# A minibinder against an Rrf2 family protein from Rhodobacterales

The surface that the binder covers lies toward the C-terminus of its target, an Rrf2 family protein from Rhodobacterales. It comprises a helix, the proline-rich tail that follows, and neighbouring patches from earlier in the chain. The binder is a 92-residue minibinder that presents its first two helices to this surface.

Target sequence: MERDGEKTRKFDGVDQRFAVATHAMCVLAVRGQAVSSAQFISENISVSAIIIKRVMRPIVLAGYVEAVVGAVGGYRLIRDPEEINLWQLLEAIQGSGPFSKRFGMPQSNCDEGRAIDRVVYDLYSSLDAMIEERLRAVSLASILQSAMSLLPPPE

Starting binder sequence: QKDKKSIRARNNFDIAKFALREVKKEQKKVKAKMAAAKKSGASASETKALEKENEQLESMKEFALSYLEAYGKHHPGEVSDDDEDEVDDLLQ

Co-folded model of the target and the binder:
Amino acid sequence: MERDGEKTRKFDGVDQRFAVATHAMCVLAVRGQAVSSAQFISENISVSAIIIKRVMRPIVLAGYVEAVVGAVGGYRLIRDPEEINLWQLLEAIQGSGPFSKRFGMPQSNCDEGRAIDRVVYDLYSSLDAMIEERLRAVSLASILQSAMSLLPPPE
Amino acid sequence: QKDKKSIRARNNFDIAKFALREVKKEQKKVKAKMAAAKKSGASASETKALEKENEQLESMKEFALSYLEAYGKHHPGEVSDDDEDEVDDLLQ
Repeated sequence: MERDGEKTRKFDGVDQRFAVATHAMCVLAVRGQAVSSAQFISENISVSAIIIKRVMRPIVLAGYVEAVVGAVGGYRLIRDPEEINLWQLLEAIQGSGPFSKRFGMPQSNCDEGRAIDRVVYDLYSSLDAMIEERLRAVSLASILQSAMSLLPPPE
Repeated sequence: QKDKKSIRARNNFDIAKFALREVKKEQKKVKAKMAAAKKSGASASETKALEKENEQLESMKEFALSYLEAYGKHHPGEVSDDDEDEVDDLLQ
């Protein structure tokens, strides 16, 4: 837990990391050229700085974010937010689709079991393909444009 | 120690800056398309569509600017020199 006396959900799971990554990447996108520390991101999305750093490592390795070292260190987006879609983020975090990640390859030893395994594997592959199509259609820029349209008028 | 209302207001300010960045990029594209359409003798319907797109971008710009102004009024001293420099650049 990051905050004194306040309960925070644990974000160690892979599915939770994708949600954290999406939100953190949106924070970086709105920051433009500014460098954002793990602590700054942590305060903005209420997730511990340790989890932020863990989530950012594969995204940095994938080439979407740069880690800026030094006294004022942190993260900066190095791709146009319009060019980064949610499928790319999921791949950077998990390496594969959510259903393929969960179940893997068929393992049964008998003809009936192998046939069932094949049918289920094909189903999960098709679900992953549908998820890929949907997530590729959502960029960081599109999320932020939608968020802007939901803001109330300023007071 | 930060309250959620103040964090939300800052996030809305940052989103409004993002919107200004996007409007500037899109208006450059629309201006380029309008110039090309003039050279090629584009149809009246194509020219009208580009003008409508630019009007929508101007409306988004005005909405985003209203957010930046409201934040500056309600959160004096929380708009940095870097923030002001960025907004000024986006409005050139």

All structures and binding outcomes described here come from computation, and none has been measured. Each candidate introduces one or more replacements into the parent sequence, meaning the best design so far, and is compared with it.

## 1. Candidate D89E

What is modelled in this case is D89E, and it appears to leave binding to the target essentially unaffected. The position lies in the binder's third helix, where neither aspartate nor the longer glutamate makes steady contact with the target. A neutral result is reasonable for a replacement that preserves charge away from the interface. The parent sequence is retained.

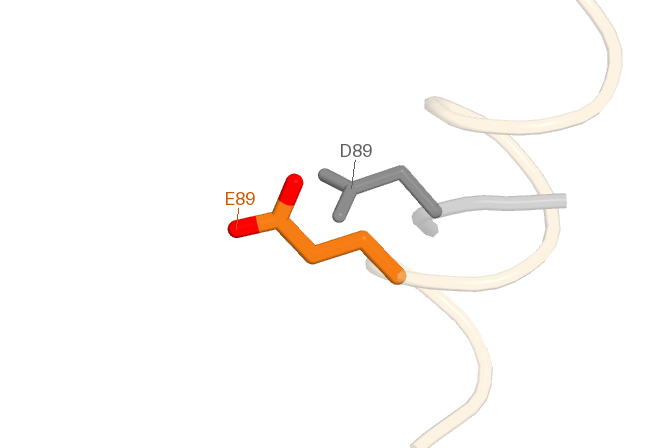
D89E is shown with the old side chain in gray and the new one in orange; target residues, blue in these close-ups, are too distant to appear here. Dashes in these pictures mark polar contacts in a single prediction; the text counts only contacts that most of the models share.

## 2. Candidate D14V, K25Y

Together, D14V and K25Y are predicted to render the binder less potent at binding the target. Both positions lie in the first helix, where D14 rests against target V30 and K25 forms a salt bridge with target D80. The candidate has no reliable bound arrangement, so its new contacts cannot be read. Tyrosine cannot supply the positive charge of the bridge, which is a plausible cost, although either replacement could be responsible. Neither is kept.

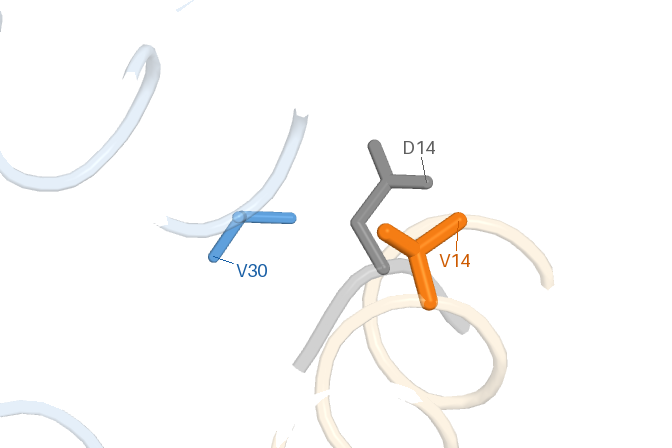
D14V is shown beside target V30.

## 3. Candidate D14P, E22G, F63S

The affinity of the D14P, E22G, F63S variant is estimated to be far lower than that of the parent sequence. In the parent, D14 meets target V30, E22 sits near the like charges of target D80 and E82, and F63, in the second helix, lies against target M148. No dependable binding geometry emerges for the variant.

Glycine removes a possible repulsion, but both it and proline tend to destabilize helices, and serine gives up most of the side chain that covers M148. These effects cannot be separated, and all three replacements are discarded.

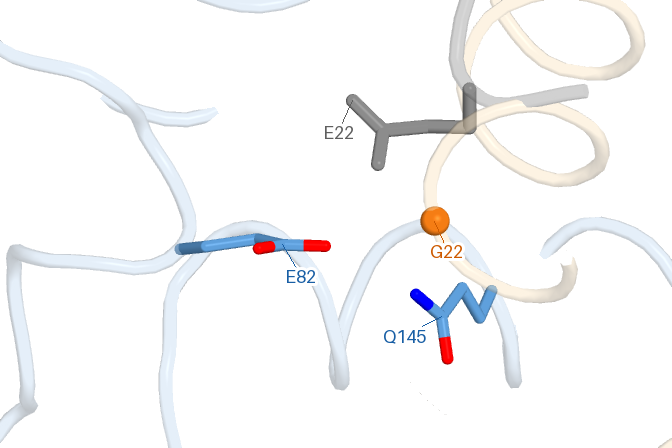
E22G is shown with target E82 and Q145.

## 4. Candidate F18L

When it comes to F18L, predicted binding gets much worse. From the first helix, F18 nestles among target V30, P81, A141 and L144, a nonpolar patch assembled from separate parts of the chain. With leucine, the binder can no longer be placed with confidence. Since leucine is also hydrophobic, the likely requirement is the size and flat shape of the aromatic ring. F18 stays.

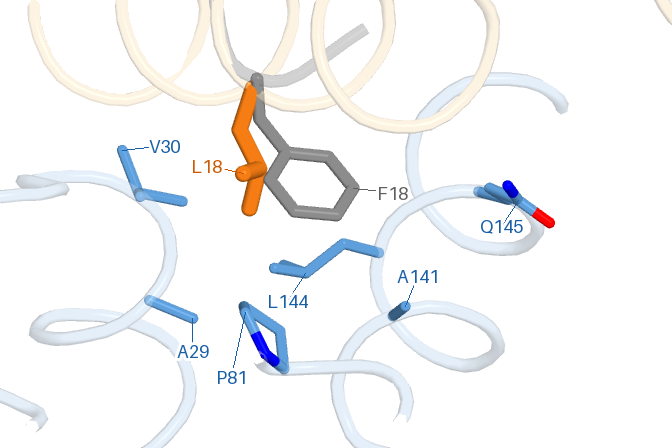
F18L is shown among target A29, V30, P81, A141, L144 and Q145.

## 5. Candidate Y67L

Modelling Y67L suggests that it impairs binding to the target. Y67 projects from the second helix onto the target's tail, lying against L151 and P154 and hydrogen bonding to the backbone of P152. The leucine variant yields no trustworthy complex. Leucine has neither a ring to lay against proline nor a polar group for the backbone, and either absence could matter. The parent sequence is unchanged.

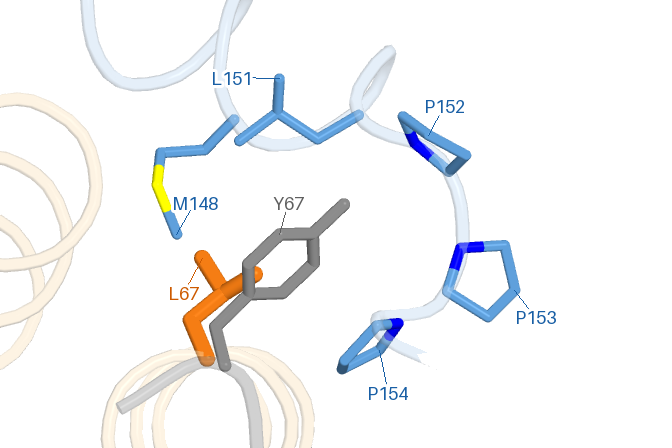
Y67L is shown with target M148 and tail residues L151 to P154.

## 6. Candidate F63H

F63H is predicted to render the binder more potent at binding the target. Phenylalanine simply lies against target M148, whereas histidine keeps that contact and adds hydrogen bonds to the backbone of target M148 and L151. A polar ring probably suits this spot because backbone groups become available where the target's helix ends.

The surroundings also adjust. Binder A16 and Y67 now meet target M148, and binder S66 meets target P154. Binder R10 is no longer near the like charge of target R31, while binder R21 loses its hydrogen bond to the backbone of target A29. F63H enters the parent sequence.

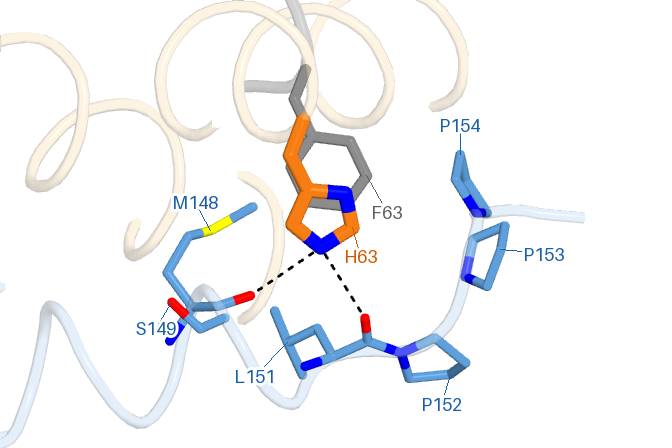
F63H is shown with target M148, S149 and L151 to P154.

## 7. Candidate E26Q, M60L

The E26Q, M60L variant's affinity is estimated to be higher than that of the parent sequence. In the first helix, E26 lies near the negatively charged target E82; glutamine removes that pairing and hydrogen bonds to target Q145. In the second helix, M60 contacts target M148 and S149, whereas leucine contacts Q145 and M148. Relief of repulsion and a better nonpolar fit are both credible explanations, and the two replacements are carried forward together.

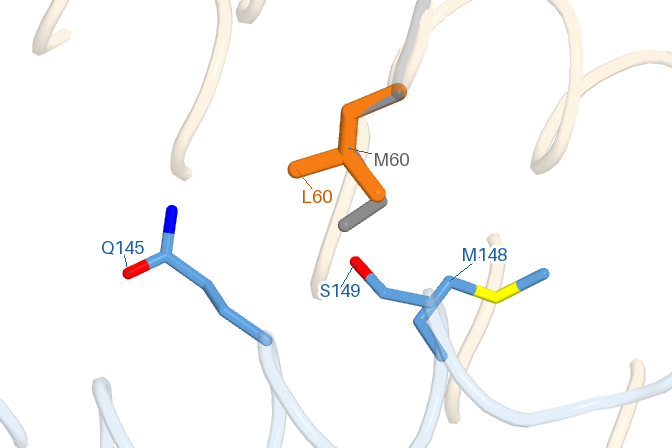
M60L is shown against target Q145, M148 and S149.

## 8. Candidate R21N, S66E, Y67F

With R21N, S66E and Y67F, predicted binding gets worse. Position 21 has no steady contact before or after. S66 touches target P154, but glutamate does not. F67 keeps the contacts with target M148, L151 and P154, yet loses both the packing and the backbone hydrogen bond at P152.

Elsewhere, binder I15, E22 and Y71 gain contacts with target L151, A141 and P154, respectively. These apparently fail to compensate for a looser hold on the tail, although no single replacement can be blamed. The candidate is set aside.

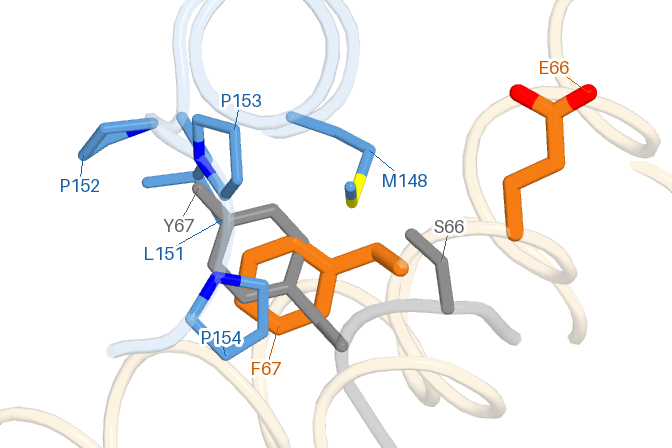
Y67F and S66E are shown with target M148 and L151 to P154.

## 9. Candidate D3R, I15L, Y67W

The combination modelled here is D3R, I15L and Y67W, and it appears to enhance binding. Position 3 has no steady target contact in either form. In the first helix, I15 contacts only target M148, while the differently branched leucine also reaches L144 and A147. W67 preserves the tyrosine's contacts with target M148, L151, P152 and P154, including the backbone hydrogen bond to P152, presumably through its indole NH.

Wider coverage by leucine and the larger ring of tryptophan may both contribute. All three replacements join the parent sequence.

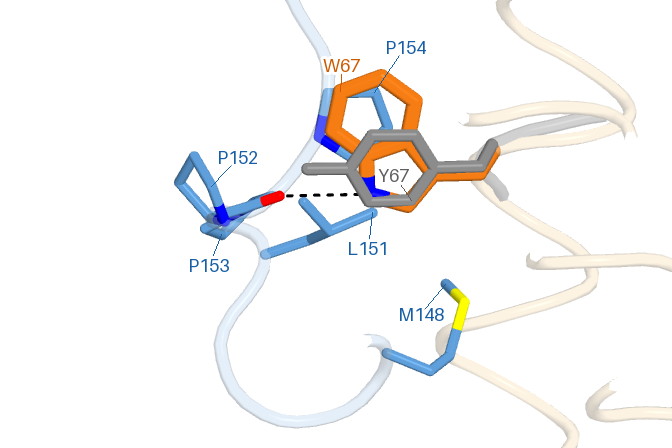
Y67W is shown against target M148 and L151 to P154.

## 10. Candidate R21E

R21E is expected to render the binder less potent at binding the target. In the current parent, R21 of the first helix only grazes target A29 and V30, and glutamate makes no steady contact. So small a difference in contacts hardly explains the result. Charge reversal may be unfavourable on a helix that also faces target D80 and E82, but this is conjecture. R21 is retained.

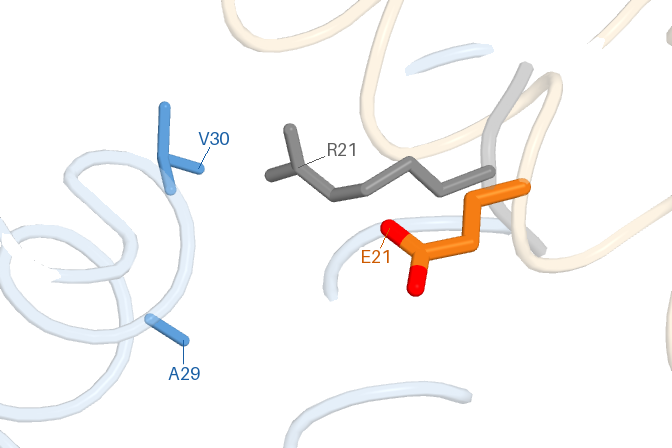
R21E is shown near target A29 and V30.

## 11. Candidate I7M

The I7M variant's affinity is estimated to be close to that of the parent sequence. I7, early in the first helix, has no steady target contact, and methionine only brushes target E43 and N44. A glancing approach to polar residues probably buries too little surface to matter, and the replacement is not adopted.

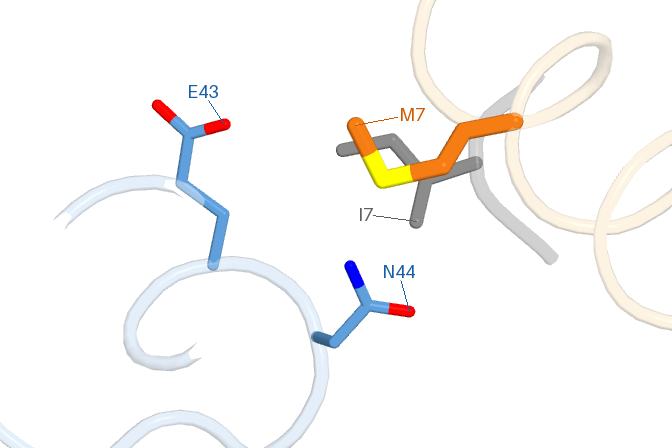
I7M is shown near target E43 and N44.

## 12. Candidate V23S, L68I

In the case of V23S and L68I, predicted binding gets better. V23, in the first helix, makes no steady target contact, whereas the serine hydroxyl hydrogen bonds to target Q145, already a partner of binder Q26. Position 68, in the second helix, has no steady contact with either side chain, and binder L60 gains a contact with target S149.

The added hydrogen bond is the most direct explanation, although I68 might alter packing within the binder. Both replacements are kept.

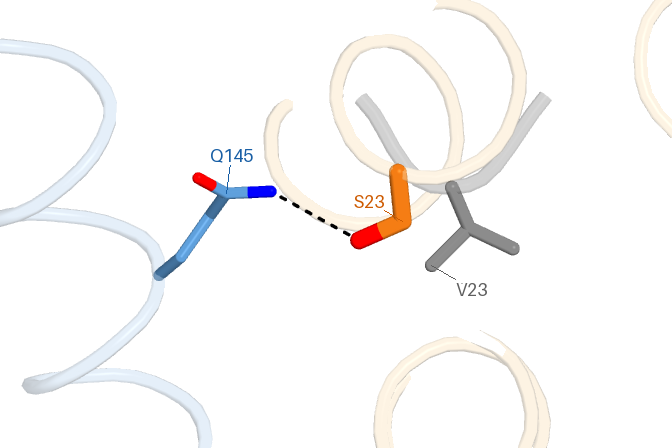
V23S is shown beside target Q145.

## 13. Candidate N12T, D14R, Q26N

This model combines N12T, D14R and Q26N, all in the first helix, and they appear to impair binding. N12 rests on target L151, which threonine scarcely reaches. R14 contacts target V30 more fully than D14 does, but brings a positive charge close to target R31. N26 still hydrogen bonds to target Q145, yet binder S23 loses its own bond to that residue. Binder W67 also exchanges packing against target P152 for P153.

Repulsion, reduced packing and the disturbed arrangement around Q145 could each contribute. The parent sequence stands.

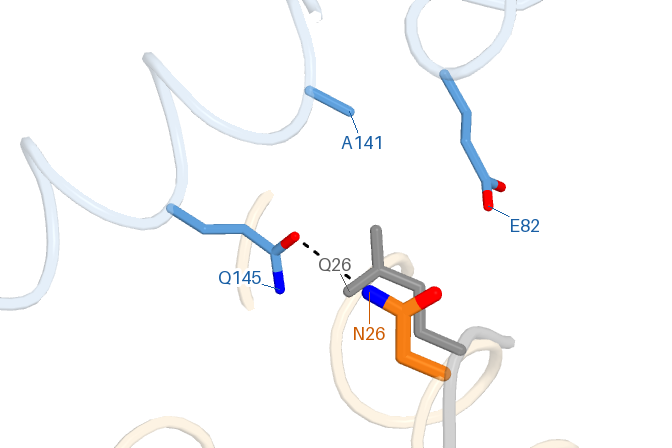
Q26N is shown with target E82, A141 and Q145.

## 14. Candidate H63I, W67I, H74N

H63I, W67I and H74N, all in the second helix, are predicted to render the binder far less potent at binding the target. I63 still touches target M148 but loses S149 and the backbone hydrogen bonds to M148 and L151. I67 keeps target M148 and L151 but relinquishes P152 and P154. N74 loses the faint contact of H74 with target E155.

Binder L15 gains target L151, while binder A16 loses target M148 and binder L60 loses target Q145 and S149. The pattern suggests that nonpolar bulk alone cannot substitute for rings that donate hydrogen bonds. None of these replacements is kept.

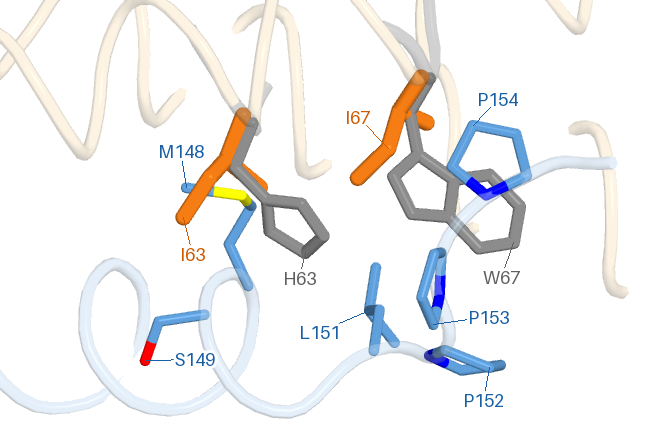
W67I and H63I are shown with target M148, S149 and L151 to P154.

## 15. Candidate A19E, L60M, W67A

The affinity of the A19E, L60M, W67A variant is estimated to be far lower than that of the parent sequence. All three original residues contact target M148; L60 also meets target Q145 and S149, and W67 spans the tail. The variant has no convincing bound arrangement.

Glutamate would crowd a charge against methionine, and alanine removes the ring at position 67. Methionine at position 60 is present in earlier parents, so it seems a less likely cause, though nothing is isolated here. The candidate is discarded.

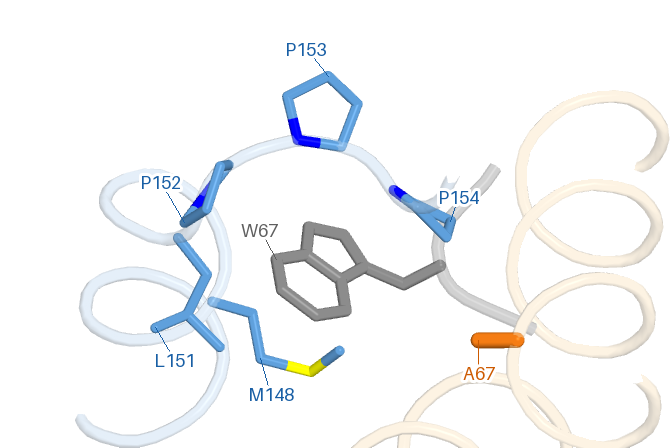
W67A is shown with target M148 and L151 to P154.

## 16. Candidate T47K

As for T47K, predicted binding stays about where it was. This second-helix position makes no steady target contact as threonine or lysine, so the added charge presumably has nothing to engage. The parent sequence is retained.

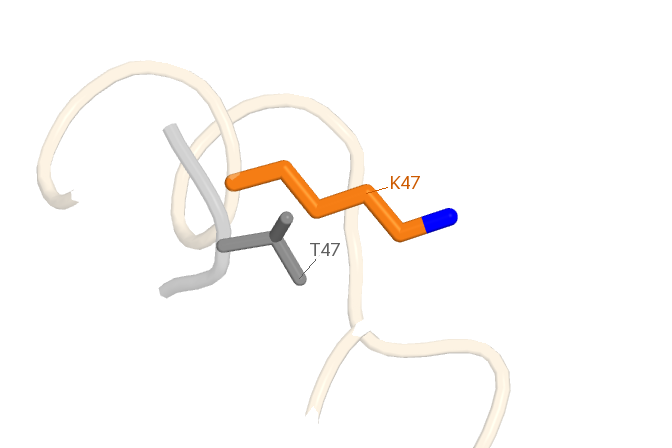
T47K is shown with no target residue near enough to be drawn.

## The resulting design

The best design is candidate 12, which carries D3R, I15L, V23S, E26Q, M60L, F63H, Y67W and L68I. Its interface is modelled with confidence, and it is predicted to bind far better than the starting design.

Final binder sequence: QKRKKSIRARNNFDLAKFALRESKKQQKKVKAKMAAAKKSGASASETKALEKENEQLESLKEHALSWIEAYGKHHPGEVSDDDEDEVDDLLQ

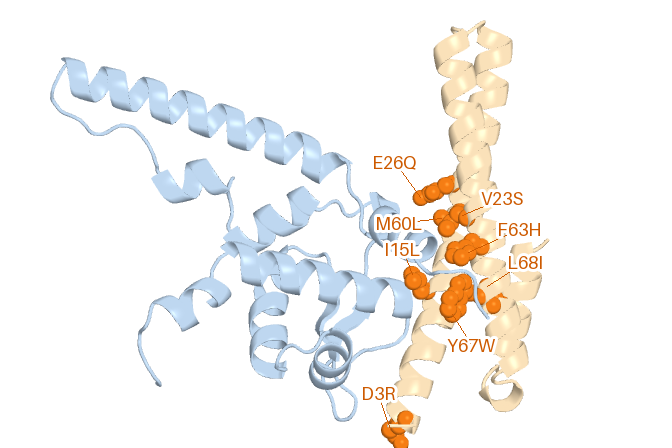
The whole final complex is shown with the target in pale blue, the binder in pale orange and side chains that differ from the start as orange spheres.

## What the target asks of a binder

The predictions favor a nonpolar centre built around target M148, which is surrounded by binder L15, A16, A19, L60, H63, A64 and W67. Beside it, the patch formed by target A29, P81, A141 and L144 prefers the phenylalanine ring to leucine at binder position 18.

At the end of the target's helix and along its tail, the predictions favor rings that both pack and hydrogen bond to backbone: histidine at binder position 63, and tryptophan or tyrosine at 67. Binder S66 and A70 add cover over target P154. Neutral polar side chains, binder S23 and Q26, suit target Q145, while binder K25 and K29 complement target D80 and E82. Evidence for most of these choices comes from combined replacements or modelled contacts, and is most direct at positions 18, 63 and 67.

The predictions argue against aliphatic side chains in place of these rings and against glutamate at position 21. Less directly, they discourage proline or glycine in the first helix, charge against target M148, and new like charges near target R31 or E82. Single replacements at the margins, such as positions 7, 47 and 89, offer little predicted benefit.